# Editing a nanobody against a bacterial MafI family immunity protein

The target was a bacterial MafI family immunity protein: MNITRDVLADRLKFYLNGQLSLESLVSWAEDAMMEGEFEDRDLPLIRDIVAKLGVADVAAFGLTWEDARSMLEALGYRPKLSFELMER

The starting nanobody, numbered sequentially like the target, was: QVQLVESGGGMVQPGGSLRLSCAASGFTYNTYAESWVRRAPGKGPEWVSYIKYVNGRILYADSVKGRFTISRDNAKNTLYLQMNSLKPEDTALYYCARVVYGPGFDPYWGQGTQVTVSS

The two are predicted to dock like this:
């Protein structure tokens, strides 16, 4: 599995959008550590974020929204919030 | 300041064994996870072993299962990697990483110890 800035950012986006559970995000990060091929460009940033995600299920406060936002900003993405009325 | 220093690398023939150590200093004992990561020439990093302390989860890369064993001596604050049945493919710079409690959960990385497996 190739681990790039965009792949990592997409996992964080899916988590923040409620499309990926914390458990699934952590499991993905563990798989990335054991089986991933990391893009050499921005390697220290990607490596450190994956390592942090790997412990998010056992960290005292989990993965906060501020943590995920900060990771996305470091990856070059500015999160924007929009709200949609679910039934109409 | 937290510092991680690896040792125990060297040159060894195929089939040989080495034990790597990662000594930690200048920090607290609240560690979330520790790992051994290797980087072979021209390749990206590969986590060869990973231990998550709160839940006791230990992982190994498929390429090293049955040959490598991660362990820790809490009294010495030292992480170990026992490497048996070494192969030329295990030639790499081996370094340890540690994720601790604290702002940002920033990982700490050692500078590495070279392992060379050749005839």
């Amino acid at each position: 599995m190739n681990i790039t800035r965009d792949v990592l950012a997409d996992r964080l986006k899916f988590y923040l959008n409620g499309q990926l559970s914390l458990e699934s995000l952590v499991s993905w990060a563990e798989d990335a550590m054991m089986e991933g091929e990391f893009e050499d460009r921005d390697l220290p940033l990607i490596r450190d974020i994956v390592a942090k995600l790997g412990v998010a299920d056992v960290a005292a406060f989990g993965l906060t929204w501020e943590d995920a936002r900060s990771m996305l900003e470091a990856l070059g993405y500015r999160p924007k919030l929009s709200f949609e009325l679910m039934e109409r | 300041q937290v510092q991680l220093v690896e040792s125990g690398g060297g040159m060894v023939q195929p089939g040989g064994s080495l034990r790597l150590s990662c000594a930690a200093s200048g920090f607290t004992y609240n560690t979330y996870a520790e790992s051994w990561v290797r980087r072979a020439p021209g390749k990206g990093p590969e986590w060869v072993s990973y231990i998550k302390y709160v839940n006791g989860r230990i992982l190994y890369a498929d390429s090293v299962k049955g040959r490598f064993t991660i362990s820790r001596d809490n009294a010495k604050n030292t992480l170990y990697l026992q490497m048996n049945s070494l192969k030329p493919e295990d030639t790499a710079l081996y370094y340890c990483a540690r994720v601790v409690y604290g702002p940002g959960f920033d990982p700490y990385w050692g500078q590495g110890t070279q392992v060379t497996v050749s005839s």

Nothing was measured in a lab: every structure and outcome here came from computational prediction.

## Round 1: position 57

The predicted binding call for R to L at position 57 was a loss. In CDR2, the binder's R57 had lain against target E30 and formed a salt bridge with it. Leucine, shorter and uncharged, only grazed E30, so the missing charge pair was the likely cost. The starting design remained the template, the best design so far.

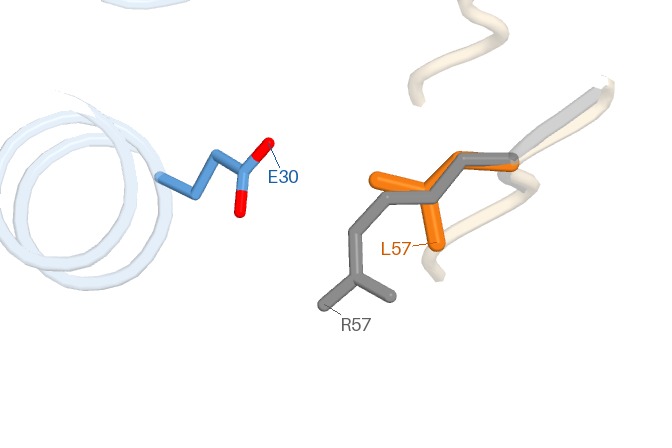
R to L at position 57 beside target E30, with the old side chain gray, the new one orange and the target blue. Only one of the repeated predictions is pictured each time, with dashes for its possible hydrogen bonds; the text goes by what most predictions agree on, which may be fewer bonds.

## Round 2: positions 57, 59 and 106

The variant with R to Y at position 57, L to T at position 59 and D to I at position 106 fell far below the template in predicted binding. It could not be placed reliably, so only the old contacts offered clues. The edits removed salt bridges to target E30 and K52, plus a leucine that had rested on target E30 and M34.

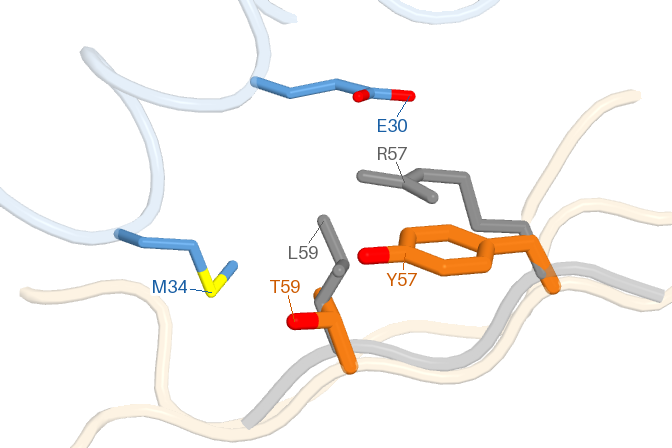
L to T at position 59 and R to Y at position 57, overlaid on the template's pose near target E30 and M34.

## Round 3: position 107

According to the model, P to K at position 107 likely weakened binding severely. This CDR3 proline had nestled against D48, A51 and K52 on a target helix. No dependable pose emerged, but a long, positive side chain may have been hard to fit there, especially beside the target's own lysine.

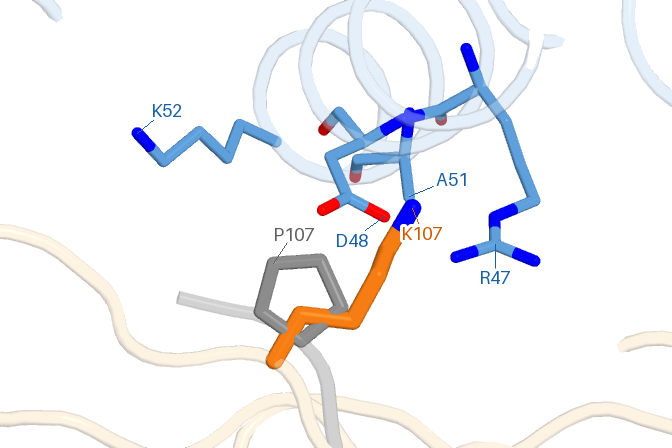
P to K at position 107, overlaid on the template's pose near target R47, D48, A51 and K52.

## Round 4: positions 52, 54 and 107

Giving the binder K to N at position 52, V to Y at position 54 and P to Q at position 107 brought a large predicted loss of binding. Binder K52 had formed salt bridges with target E30 and D57, and binder V54 had touched target V58. Neutral asparagine could not replace those bridges, though three edits and an uncertain pose left the blame unassigned.

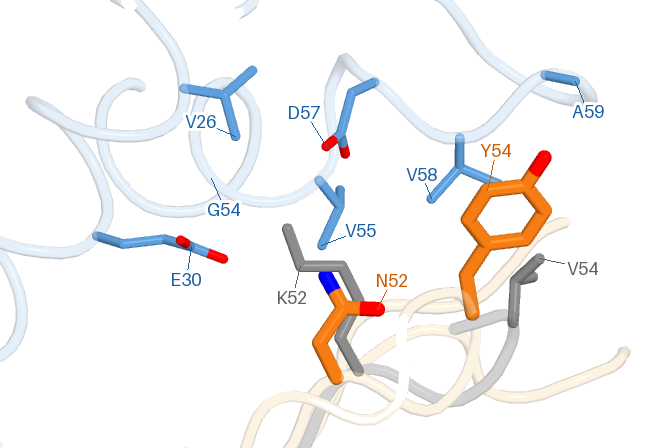
K to N at position 52 and V to Y at position 54, with target residues including E30, D57 and V58.

## Round 5: position 107

For P to A at position 107, the predicted binding call was a gain. Of the proline's three target partners, alanine kept only D48, and binder D106 lost its salt bridge to target K52. However, binder Y101 gained a hydrogen bond to target D67, and binder F105 reached target V55 and A56. A small residue without proline's backbone constraint perhaps let CDR3 settle better. This became the template.

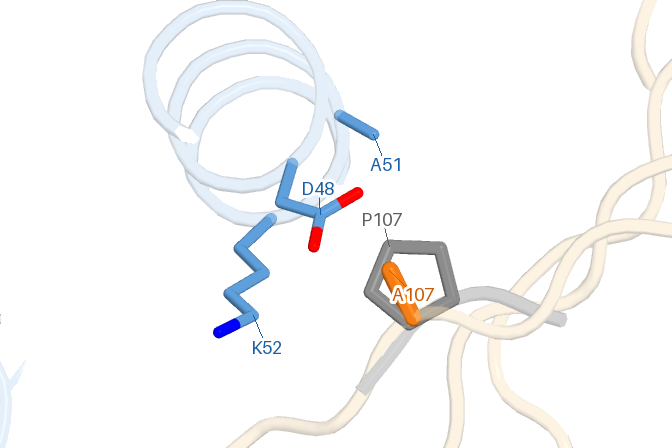
P to A at position 107, with target D48, A51 and K52.

## Round 6: position 106

The variant with D to E at position 106 roughly matched the template in predicted binding. Both acids only brushed target K52, so the extra methylene apparently had little to offer. The edit was not kept in this round.

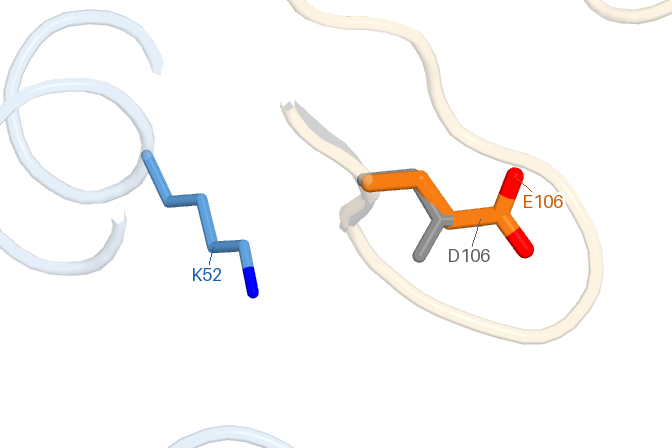
D to E at position 106, with target K52.

## Round 7: positions 50, 52 and 105

By the model's account, Y to V at position 50, K to Q at position 52 and F to Q at position 105 likely cut binding sharply. Binder Y50 had hydrogen-bonded to target E30 and covered M33 and M34, whereas valine hardly reached the methionines. Q52 made hydrogen bonds to target E30 and the G54 backbone, but no salt bridges. Q105 held none of the phenylalanine's broad patch, which included target V55, A59 and L63. Any of these losses could have contributed.

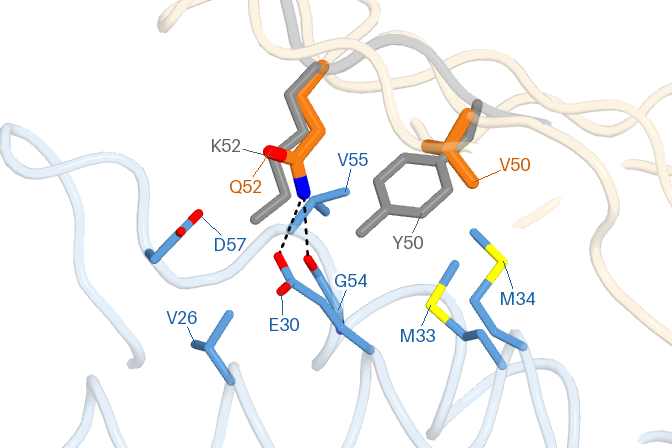
K to Q at position 52 and Y to V at position 50, with target residues including E30, M33, M34 and D57.

## Round 8: positions 32, 50 and 101

When the binder took on Y to R at position 32, Y to N at position 50 and Y to R at position 101, predicted binding dropped steeply. Each CDR lost a tyrosine: Y32 had lain on target V55, V58 and A59, Y50 on target E30, M33 and M34, and Y101 had bonded to target D67. The new pose was unreliable, but charged or small polar groups probably suited the nonpolar patches poorly.

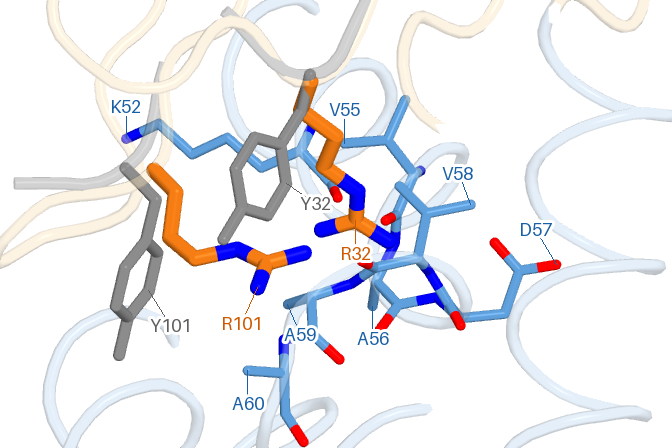
Y to R at positions 32 and 101, overlaid on the template's pose near target residues including V55, V58 and A59.

## Round 9: positions 55, 105 and 107

The computed call for N to W at position 55, F to V at position 105 and A to H at position 107 was a large loss of binding. Bulky rings replaced small side chains next to target V58 and D48, while the well-connected binder F105 shrank. Crowding and lost packing were both plausible, but there was no trustworthy pose to check.

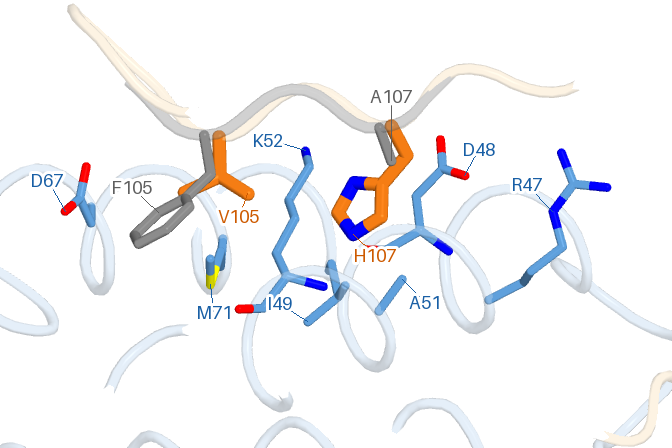
F to V at position 105 and A to H at position 107, overlaid on the template's pose near target residues including D48, K52 and D67.

## Round 10: positions 55, 101 and 103

The variant with N to A at position 55, Y to A at position 101 and P to S at position 103 greatly underperformed the template in modelled binding. Binder A55 scarcely reached target V58, and A101 lost the hydrogen bond to target D67. Position 103 had no stable contact either way, though serine may have loosened the loop. A backbone hydrogen bond between binder W47 and target M33 also vanished, suggesting a wider shift.

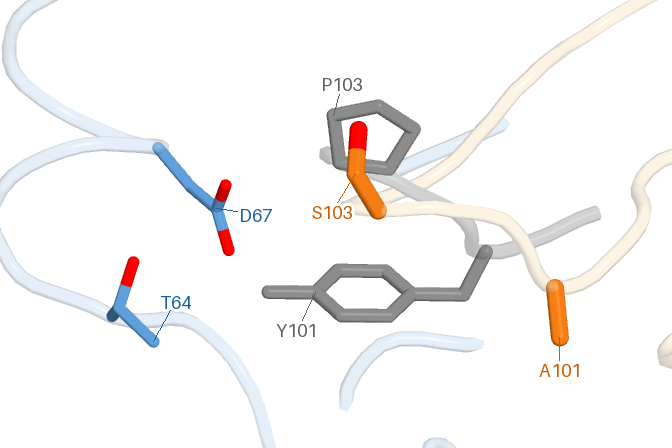
Y to A at position 101 and P to S at position 103, with target T64 and D67.

## Round 11: positions 52, 101 and 106

The model indicated that K to D at position 52, Y to N at position 101 and D to F at position 106 likely diminished binding greatly. Binder D52 and N101 made no lasting contacts, and F106 was as peripheral as the aspartate before it. An acid facing target E30 and D57 was the obvious suspect, although the bond to target D67 disappeared too.

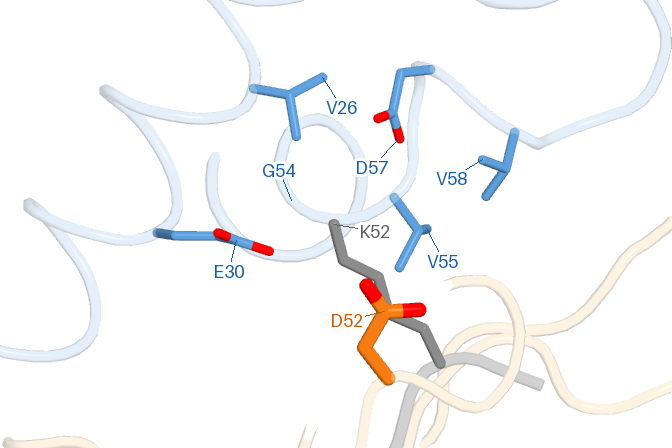
K to D at position 52, with target residues including E30, G54 and D57.

## Round 12: position 52

With K to F at position 52 alone, the expected result was a large loss of binding. Phenylalanine still touched target V55, but gave up the salt bridges to E30 and D57, the hydrogen bond to the G54 backbone and the contact with V58. Binder W47 also slipped off target M34. This isolated the lysine's importance and suggested that the site needed a positive charge, consistent with the earlier N, Q and D variants.

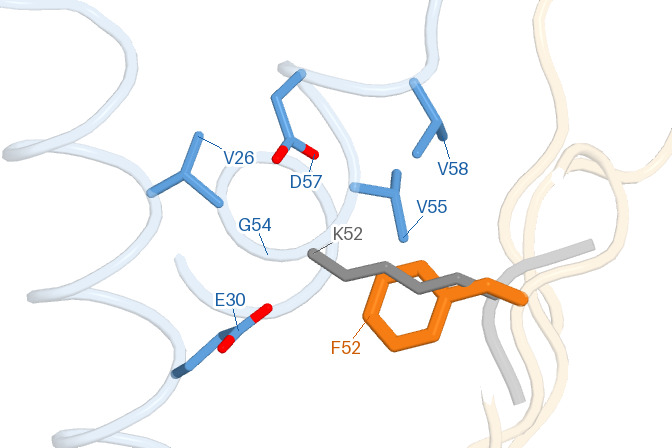
K to F at position 52, with target residues including E30, V55 and D57.

## Round 13: positions 34, 105 and 106

The predicted binding call for E to D at position 34, F to L at position 105 and D to E at position 106 was a gain. Binder L105 covered less than phenylalanine had, but stayed on target K52 and hydrogen-bonded through its backbone to target D67. Position 34 still had no stable contact, and 106 remained marginal.

Elsewhere, binder Y101 engaged target V58 and the V55 backbone, and binder T31 met target F61, while binder Y32 left target V58 and A59. The edit at 106 had been neutral alone, which pointed to the other two or to the combination. All three entered the template.

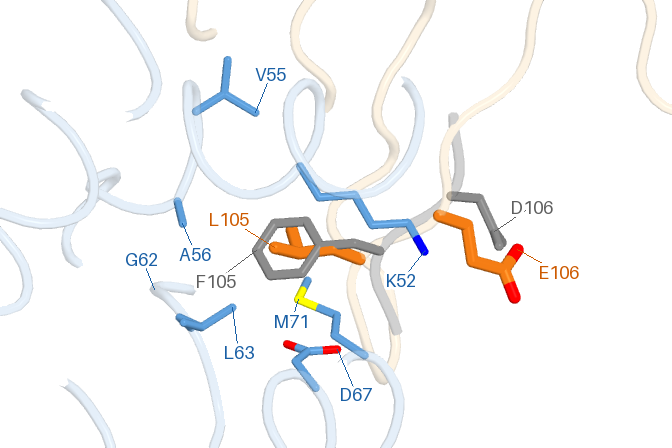
F to L at position 105 and D to E at position 106, with target residues including K52, L63 and D67.

## Round 14: position 107

The variant with A to L at position 107 trailed the template in predicted binding. In this template alanine touched only target K52, and leucine added D48 and A51. Other contacts shifted both ways: binder W47 traded target F38 for R47, and binder V99 and T31 lost target A51 and F61, respectively. The added bulk may have improved local contact at the expense of the overall fit.

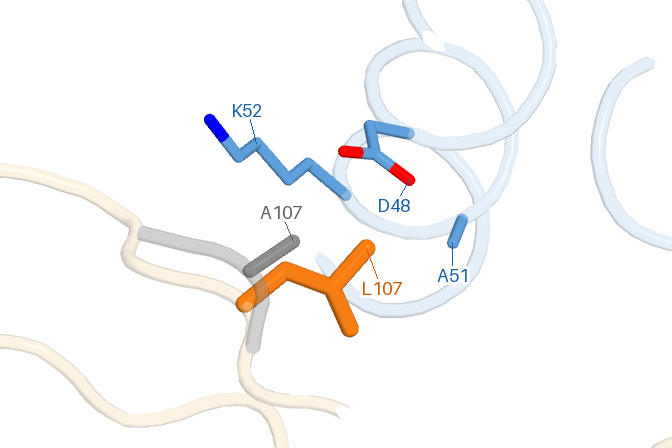
A to L at position 107, with target D48, A51 and K52.

## Round 15: position 32

From what the model said, Y to L at position 32 likely enhanced binding. This CDR1 tyrosine no longer had a stable contact in the template, whereas leucine settled onto target V55, V58 and A59. Binder K52 also regained target V58, although a few contacts went, including binder T31 with target F61. A compact aliphatic side chain seemed to match this nonpolar patch well, and the edit joined the template.

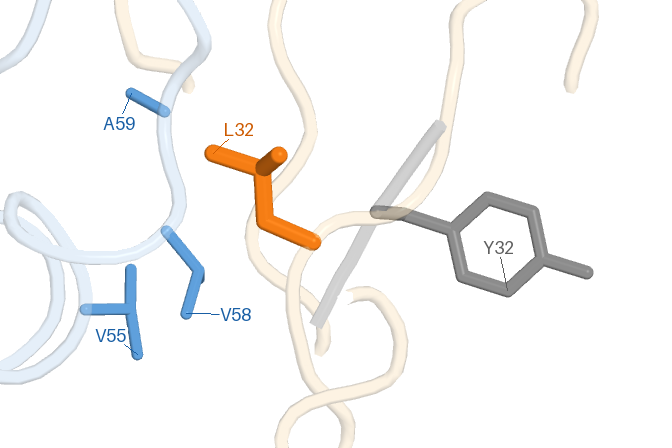
Y to L at position 32, with target V55, V58 and A59.

## Round 16: positions 32, 55 and 104

Giving the binder L to F at position 32, N to Y at position 55 and G to S at position 104 led to a predicted loss of binding. F32 kept target V58 and A59 but lost V55. Binder positions 55 and 104 stayed on the fringe, and binder Y101 gained a hydrogen bond to target D67. A poorer aromatic fit at 32 would agree with round 15, but that edit was not isolated. The template stood.

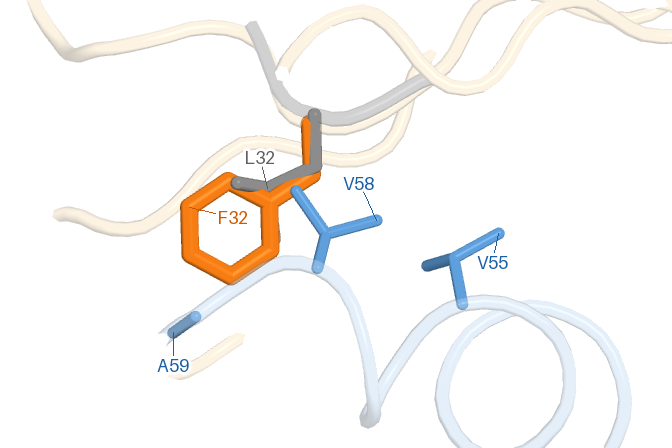
L to F at position 32, with target V55, V58 and A59.

## The resulting design

The best design came from round 15 and was predicted to bind far better than the start, with a confidently modelled interface. It carried Y to L at position 32, E to D at position 34, F to L at position 105, D to E at position 106 and P to A at position 107.

Its sequence was: QVQLVESGGGMVQPGGSLRLSCAASGFTYNTLADSWVRRAPGKGPEWVSYIKYVNGRILYADSVKGRFTISRDNAKNTLYLQMNSLKPEDTALYYCARVVYGPGLEAYWGQGTQVTVSS

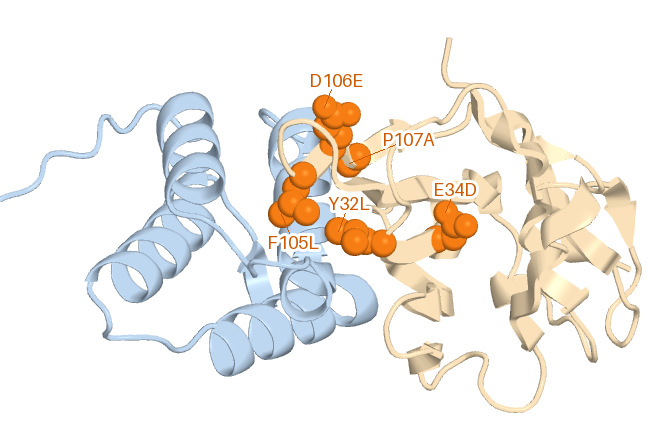
The whole final complex, with the target pale blue, the binder pale orange and side chains that differ from the start as orange spheres.

## What this target wanted from a binder

The predictions favored positive charge in CDR2: binder K52 bridging target E30 and D57, and binder R57 pairing with E30. They also favored leucine at binder position 32, against target V55, V58 and A59, and a small alanine at 107, against target D48 and K52. Support for the binder's Y50, Y101 and a sizeable nonpolar residue at 105 was less direct, since these changed only alongside other edits.

The binder's framework supplied further modelled contacts that were never edited: R39 with target D40, P45 and W47 around target F38, and W109 with target R47 and D48.

The predictions argued against removing either CDR2 charge, putting a large side chain at 107 or stripping several interface aromatics at once. They favored the fit of the whole interface over extra contacts at any one residue.